The binder covers a stretch of β-strands and neighboring loops on a pathogenicity island protein from Ureibacillus sinduriensis, a surface that mixes greasy and aromatic side chains with hydroxyls and acids. The binder is a nanobody, and both chains are numbered sequentially, with no antibody numbering scheme. Every structure and every effect on binding described here is computed rather than measured.

Target: MEALEHDEMARVNGLLIGITGLLYTCSVNRNSAVYIELINNEWVAWSETYESHKRNKYIKSKTIASGSTFEYVLSKLKRYLENIKKNAFALKR

Starting nanobody: EVQLVESGGGLVQAGESLRLSCAASGSRYGFNLMGWYRQPPGKQREGVAAISGRGTAFYAESVKGRFAISKANAKNTVYLQMNSLRPEDTAVYYCKVIGDMKEYWGQGTQVTVSS

Predicted structure:
Amino acid sequence: MEALEHDEMARVNGLLIGITGLLYTCSVNRNSAVYIELINNEWVAWSETYESHKRNKYIKSKTIASGSTFEYVLSKLKRYLENIKKNAFALKR
Amino acid sequence: EVQLVESGGGLVQAGESLRLSCAASGSRYGFNLMGWYRQPPGKQREGVAAISGRGTAFYAESVKGRFAISKANAKNTVYLQMNSLRPEDTAVYYCKVIGDMKEYWGQGTQVTVSS
């Protein structure tokens, strides 16, 4: 039941389900993606950055947030994604 | 358009191994997740294993230590090595990939493990 609730919260917030209750992801742009995973009873969100147009050419990763609840980590991820949108818009003017 | 070609299923006895392959084509940018789901007879589809763009592997608890997921980046192909198979691993196995904010599913391949 809890795992299905996390799936629903992820879906409503634009994430796709990798593994029910354990892993969620979405593309951010052409060269990056974000993930939320459950590892050792802790939720962790991180991003992966790839060479442009090549998700199979990994460059770096960055931890966005971690915490004991899915809701907390999801909220931090949402803020991170909103900041990326603002910065991308500002750079393009 | 993304297309997935699955292979490697079949009938085996408990304790034996199988290797599943899923070749993906039609993506300009590749995939941030590639993985395998299975649907046992009379049950709902469940996640088995997934691998991220950087190559981090994730497993359902029921298969940890027995299954290994990997990928060949140059071929956009994901593999599932299934060892120490049990009758409860009997299912239709589906490849799934996630990219460009969409998920794509393979047609499924039957794996049957007899005792």
């Amino acid at each position: 039941m809890e795992a299905l609730e996390h799936d629903e919260m992820a879906r409503v917030n634009g994430l796709l389900i990798g593994i029910t209750g354990l892993l969620y992801t979405c593309s951010v742009n052409r060269n990056s993606a974000v993930y939320i995973e459950l590892i050792n009873n802790e939720w962790v969100a991180w991003s992966e950055t790839y060479e442009s147009h090549k998700r199979n050419k990994y460059i770096k990763s960055k931890t966005i947030a971690s915490g004991s609840t899915f809701e907390y980590v999801l909220s931090k991820l949402k803020r991170y994604l909103e900041n990326i949108k603002k910065n991308a818009f500002a750079l393009k003017r | 358009e993304v297309q997935l070609v699955e292979s490697g299923g079949g009938l085996v006895q408990a304790g034996e191994s199988l290797r599943l392959s899923c070749a993906a084509s039609g993506s300009r940018y590749g995939f941030n997740l590639m993985g395998w789901y299975r649907q046992p007879p009379g049950k709902q589809r469940e996640g088995v294993a997934a691998i991220s763009g950087r190559g981090t592997a994730f497993y359902a608890e029921s298969v940890k230590g027995r299954f290994a997921i990997s990928k060949a980046n140059a071929k956009n192909t994901v593999y599932l090595q299934m060892n120490s198979l049990r009758p409860e691993d009997t299912a239709v196995y589906y490849c799934k990939v996630i990219g460009d904010m969409k998920e794509y599913w393979g047609q499924g391949t039957q794996v049957t493990v007899s005792s």

Each trial makes replacements in the nanobody and is compared with the reference, the best design so far, which is initially the starting sequence.

## Trial 1: R54→F/F58→Y

In CDR2, R54 forms a salt bridge with the target's E48, hydrogen bonds to its S61 and rests against its W46 and Y58. Binder F58 lies on target L23, E37 and W46. With both replaced, predicted affinity decreases, and the reference stays.

F54 packs against target E48 and I59 but cannot form the salt bridge. The new tyrosine gains a hydrogen bond to E37 and loses W46. Either loss could be responsible.

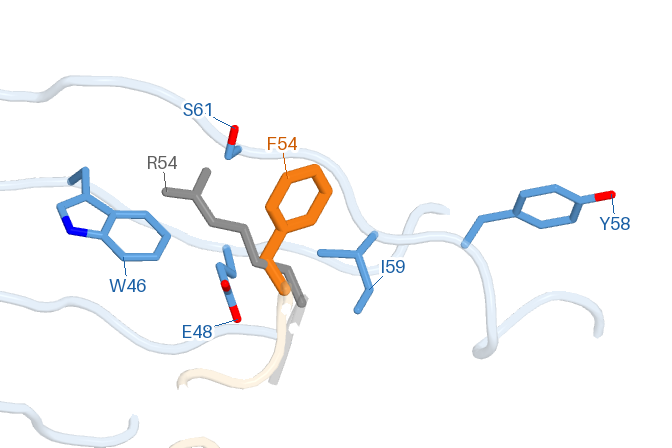
R54→F beside target W46, E48, Y58, I59 and S61, with the old side chain gray, the new one orange and target residues blue. These views use one predicted model apiece and draw its polar contacts as dashes; the text goes by what most predictions agree on, which may be fewer bonds.

## Trial 2: F31→N/R54→H

F31, in CDR1, only grazes target R55, while R54 is paired with target E48. Computed binding goes down sharply, so neither replacement is kept.

The new asparagine hydrogen bonds to the backbone of target R30, and H54 lies against target E48, Y50 and I59. As with phenylalanine, a ring at 54 gives up the polar bonds to E48, which plausibly contributes to the drop.

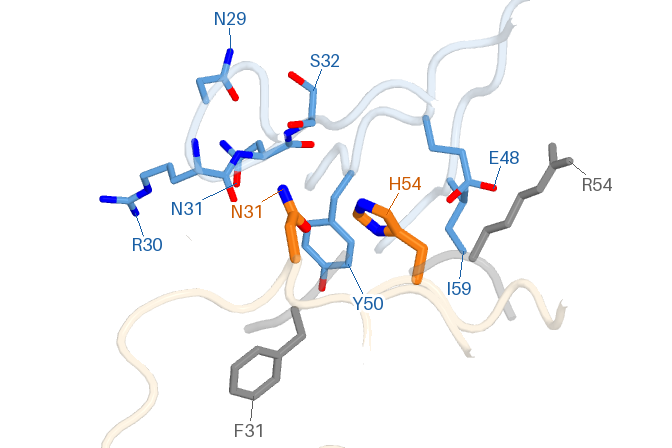
R54→H and F31→N among target N29, R30, N31, S32, E48, Y50 and I59.

## Trial 3: R54→S/M101→Q

R54, the partner of target E48, is replaced along with CDR3's M101, which brushes target L16 and S27. The modelled interface improves, and this design becomes the reference.

S54 keeps the backbone hydrogen bond to E48 and bonds to it through its hydroxyl too. Q101 hydrogen bonds to the backbone of target G14 and S27 and packs on C26. An amide suits exposed backbone in a way methionine cannot, though the trial does not separate the two replacements.

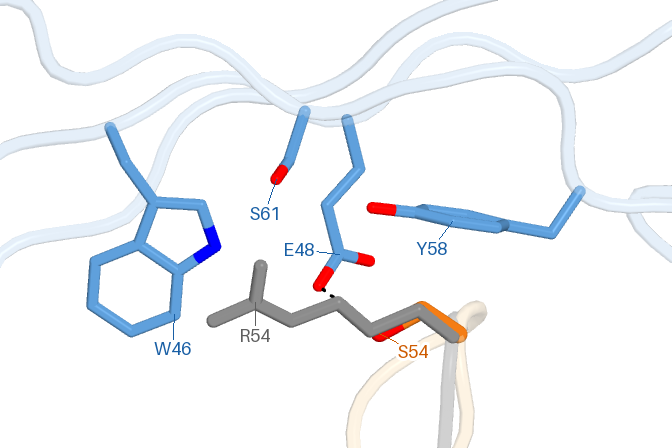
R54→S near target W46, E48, Y58 and S61.

## Trial 4: S52→E

S52, in CDR2, sits against target Y35 and hydrogen bonds to target E48. Glutamate here is computed to be strongly unfavorable and is dropped.

The variant has no reliable modelled pose. A likely cause is that it pushes a longer, negative side chain toward the equally negative E48.

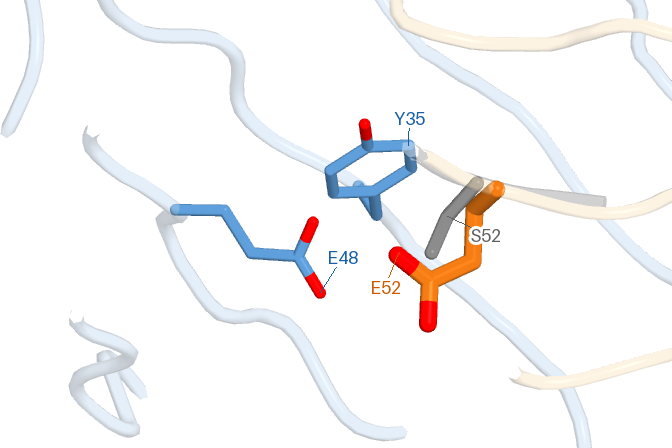
S52→E next to target Y35 and E48.

## Trial 5: S52→T/K102→R

S52 touches target Y35 and E48, and CDR3's K102 hardly reaches target L16. Predicted affinity is essentially unchanged, and the reference stands.

T52 reproduces the serine's contacts, and R102 stays as peripheral as the lysine. There seems to be room for an extra methyl group at 52.

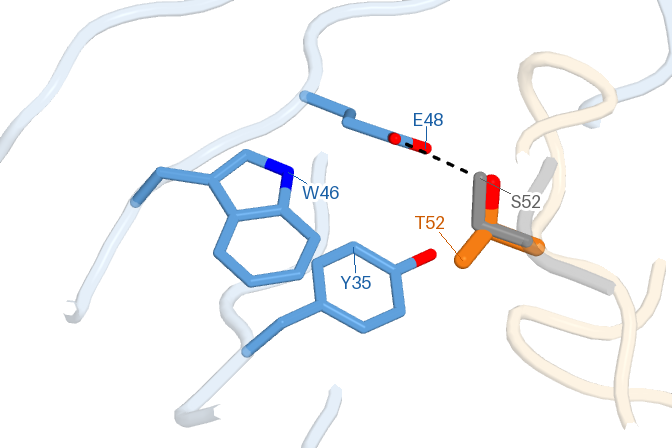
S52→T with target Y35, W46 and E48.

## Trial 6: Y29→F/S54→R

CDR1's Y29 hydrogen bonds to target R30 and packs against R30 and H53, while S54 bonds to target E48. Computed binding holds about level, so the reference is retained.

F29 is left skimming target R55, and R54 recovers its salt bridge to E48 and its bond to S61. These changes may offset each other, or neither may matter much. Serine is therefore not clearly preferable to arginine at 54.

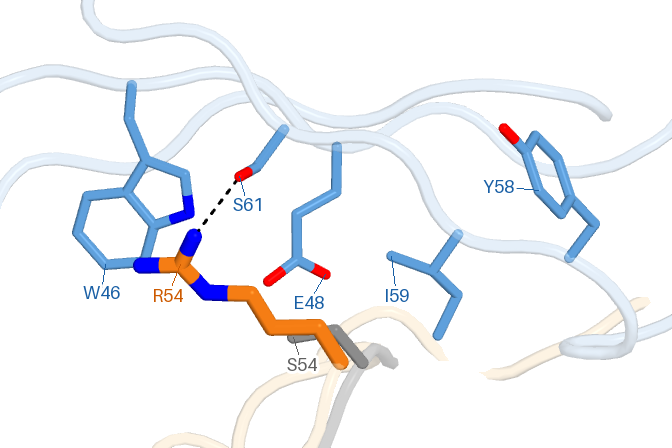
S54→R facing target W46, E48, Y58, I59 and S61.

## Trial 7: G53→P

G53, in CDR2, uses its backbone to hydrogen bond with target Y35 and E48. Predicted affinity increases with proline, which enters the reference.

Those bonds disappear, but the ring packs against target Y50 and R55, and binder N32 gains bonds to target R55 and the C26 backbone. Proline probably helps by adding a compact nonpolar surface, and it may also stiffen the loop.

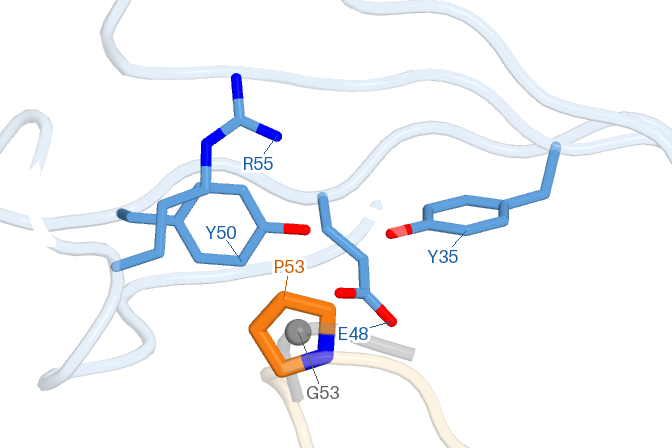
G53→P amid target Y35, E48, Y50 and R55.

## Trial 8: F31→D/Q101→M

F31 has only a glancing contact with target R55, and in the current model Q101 lightly touches target L16, C26 and S27. Predicted affinity is far lower, and the pair is discarded.

No dependable pose emerges, so contacts cannot explain the result. Since the starting design docks with methionine at 101, suspicion falls more on the aspartate.

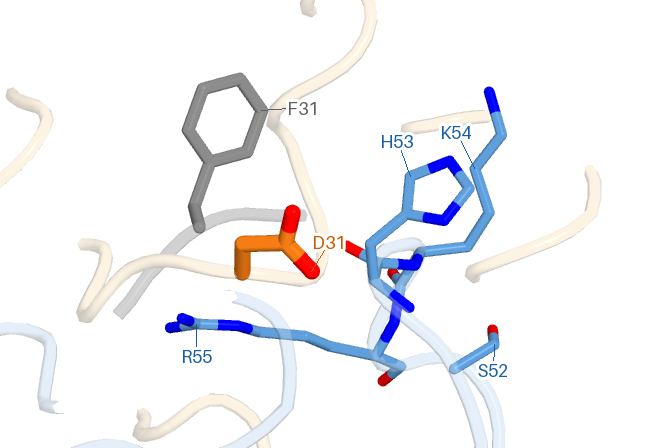
F31→D near target S52, H53, K54 and R55, with the variant laid onto the earlier design's pose.

## Trial 9: S54→D/F58→Y

S54 hydrogen bonds to target E48, and binder F58 covers target L23, E37 and W46. The modelled interface deteriorates badly, leaving the reference in place.

D54 puts a negative charge close to E48, echoing the glutamate at 52, and repulsion is a likely cost. The tyrosine again trades W46 packing for a bond to E37 and may share the blame.

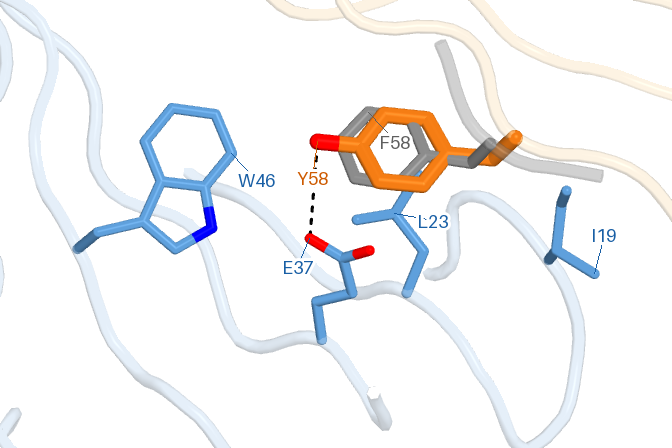
F58→Y against target I19, L23, E37 and W46.

## Trial 10: G30→T/Q101→E

CDR1's G30 makes a backbone-to-backbone hydrogen bond with target H53, and Q101 lies lightly on target L16, C26 and S27. Computed binding goes down, and neither replacement is carried forward.

T30 still bonds to the H53 backbone and adds packing on target R55, but binder Y29 loses H53. E101 only grazes L16. Glutamate cannot donate hydrogen bonds to backbone carbonyls as glutamine can, which may matter, although the threonine could also be at fault.

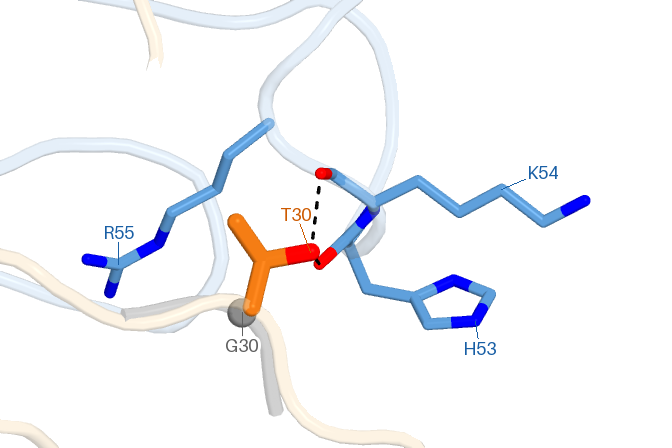
G30→T alongside target H53, K54 and R55.

## Trial 11: F31→I/N32→Q/S52→V

F31 skims target R55, and its CDR1 neighbor N32 hydrogen bonds to target T25, C26, S27, Y35 and R55. S52 contacts target Y35 and E48. Together the replacements are computed to be favorable, and all three join the reference.

I31 has no steady contact. Q32 keeps the bonds to T25 and Y35 and packs on S27 and A33, while V52 packs against Y35 and E48 without a hydroxyl. Binder P53 and S54 also reach target I59. Closer packing may outweigh the lost hydrogen bonds, but no single replacement can be credited.

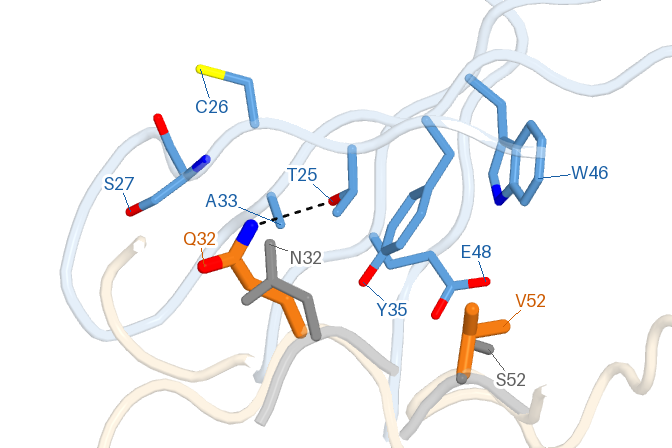
N32→Q and S52→V with target T25, C26, S27, A33, Y35, W46 and E48.

## Trial 12: A50→V/E103→V

CDR2's A50 rests on target I19, and CDR3's E103 barely reaches target L16 and I17. Predicted affinity hardly moves, and the reference is unchanged.

V50 still rests on I19, and V103 packs on L16. The extra nonpolar bulk appears to be accommodated without a net benefit.

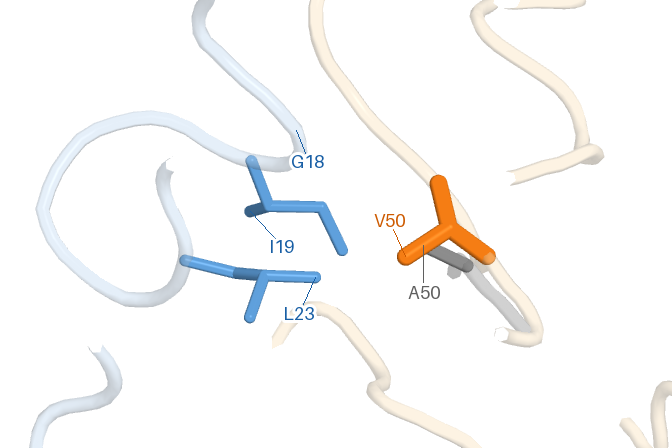
A50→V by target G18, I19 and L23.

## Trial 13: A50→R/F58→L

Binder A50 contacts target I19, and binder F58 spans target L23, E37 and W46. Predicted affinity decreases steeply, so both replacements are set aside.

R50 packs on I19 and L23 and forms a salt bridge with E37, but L58 only brushes target E37 and I39. The salt bridge may not repay the loss of aromatic packing or the cost of placing a charge on a greasy patch.

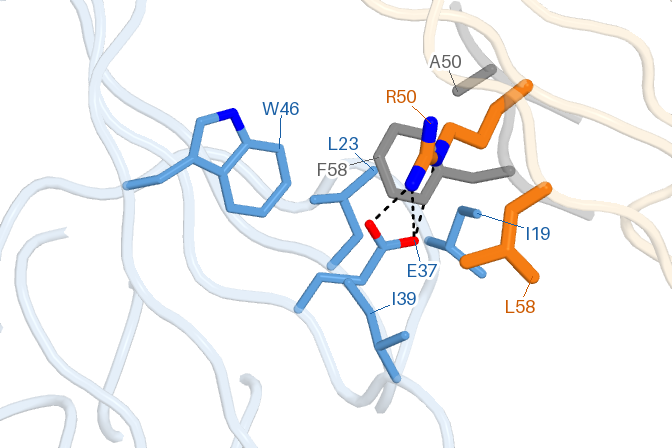
F58→L and A50→R around target I19, L23, E37, I39 and W46.

## Trial 14: Q32→M/P53→W

Q32 hydrogen bonds to target T25 and packs on S27 and A33, while P53 sits against target Y50 and I59. The pair is computed to be very unfavorable and is not kept.

M32 packs along target T25 to S27 but loses the bond to T25. W53 spreads onto target N31, S32 and A33 as well as Y50 and I59. The broader contact does not explain the drop, though the missing bond or a loop strained by tryptophan might.

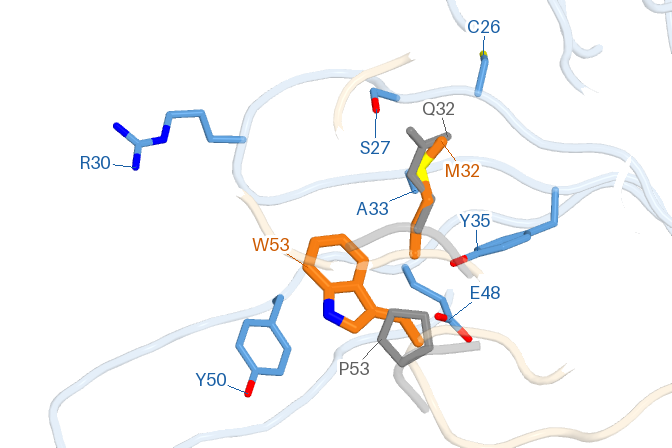
Q32→M and P53→W among target C26, S27, R30, A33, Y35, E48 and Y50.

## Trial 15: A50→N/S54→N/Q101→S

A50 touches target I19, and S54 bonds to target E48. Q101 bonds to the backbone of target G14 and S27 while packing on L16 and C26. Computed binding goes down a long way, and the reference holds.

N50 leaves I19 to bond with the target's G18 backbone. N54 keeps a side-chain bond to E48 but loses the backbone one, and the short S101 reaches only S27. Each gives something up, so the cost may be shared.

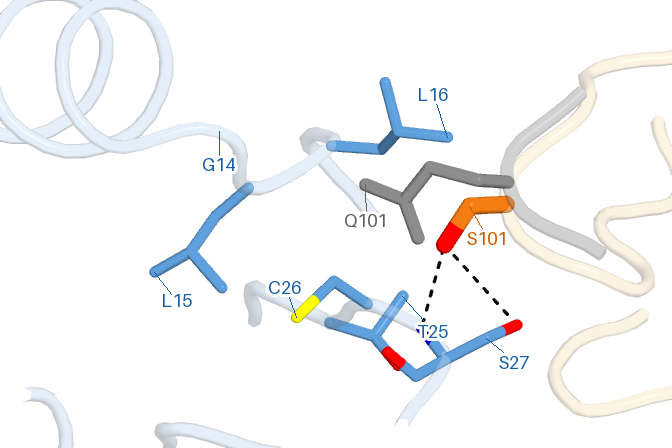
Q101→S near target G14, L15, L16, T25, C26 and S27.

## Trial 16: S54→G/D100→E

S54 bonds to target E48 through both backbone and side chain and touches target I59. CDR3's D100 just grazes target S27. The modelled interface is about as good as before, and the reference stays.

G54 retains only the backbone bond to E48, and E100 remains at the fringe. The serine hydroxyl therefore looks dispensable.

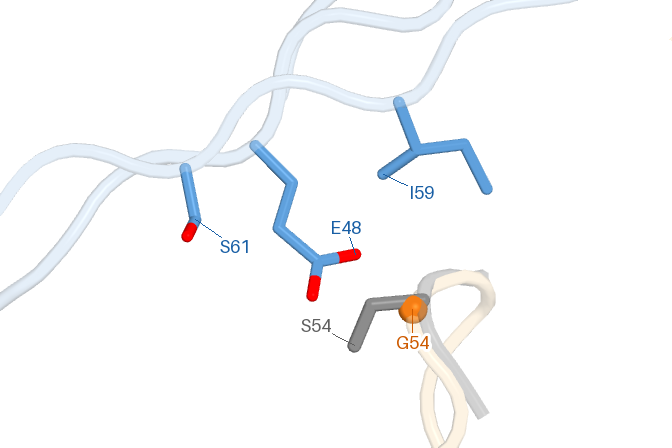
S54→G beside target E48, I59 and S61.

## Trial 17: R28→T/G99→K

Neither R28 in CDR1 nor G99 in CDR3 touches the target consistently. Predicted affinity is higher with the replacements, making this design the reference.

T28 and K99 have no steady contacts either. Binder Y29 now packs on and hydrogen bonds to target N31, while binder S54 and I98 lose some packing. An indirect effect on loop shape is possible, but the contacts do not settle the cause.

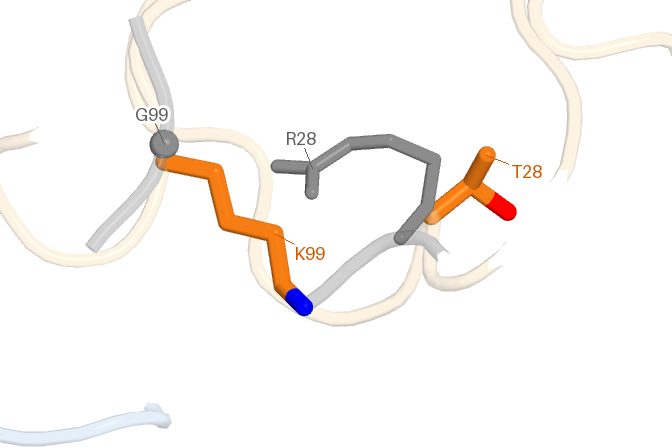
R28→T and G99→K, with no target residue close enough to be drawn.

## Trial 18: L33→R

Binder L33, in CDR1, packs against target L23. With arginine, predicted affinity is much lower, and leucine is retained.

The variant finds no convincing pose. A long, charged side chain probably fits poorly where two leucines meet.

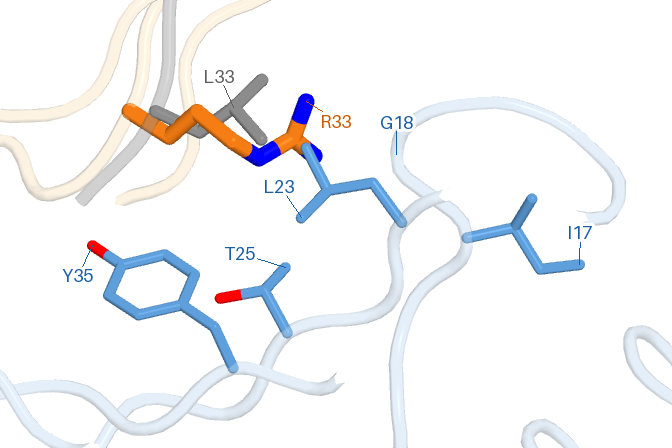
L33→R near target I17, G18, L23, T25 and Y35.

## What the target wants

The best design comes from trial 17, and its predicted affinity is far higher than that of the start. It carries R28→T/F31→I/N32→Q/S52→V/G53→P/R54→S/G99→K/M101→Q.

Final nanobody: EVQLVESGGGLVQAGESLRLSCAASGSTYGIQLMGWYRQPPGKQREGVAAIVPSGTAFYAESVKGRFAISKANAKNTVYLQMNSLRPEDTAVYYCKVIKDQKEYWGQGTQVTVSS

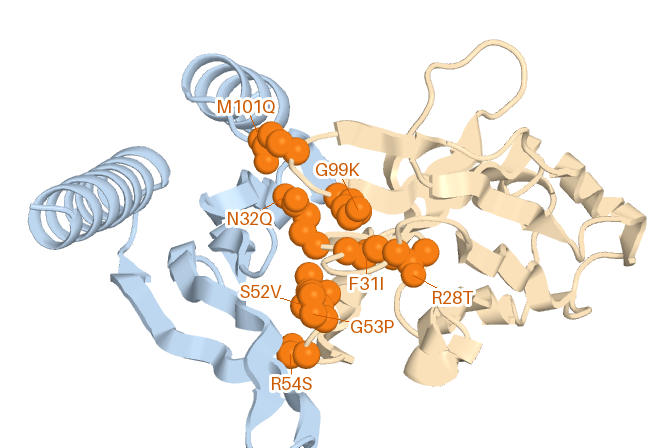
The whole final complex, with the target pale blue, the binder pale orange and side chains that differ from the start as orange spheres.

The predictions favor nonpolar cover for the target's I19, L23 and W46: alanine or valine at binder position 50, leucine at 33 and phenylalanine at 58. Near target Y35, E48 and Y50, they favor a small, uncharged residue at 52 and proline at 53. At 54, serine, glycine and arginine all appear acceptable, and each keeps a backbone hydrogen bond to E48.

The favored design also has glutamines at 32 and 101, bonding to target T25 and to the backbone of G14 and S27, although neither was tested alone. Binder Y29 meets target N31, while binder Y37 and K96, never varied, bond to the target backbone at G18 and I17.

The clearest things to avoid are an acid facing target E48 and arginine at binder position 33. With less certainty, because they came in combinations, the predictions also disfavor polar replacements at 31 and 50, tryptophan at 53, aromatic rings at 54, and replacements at 58 that give up contact with target W46.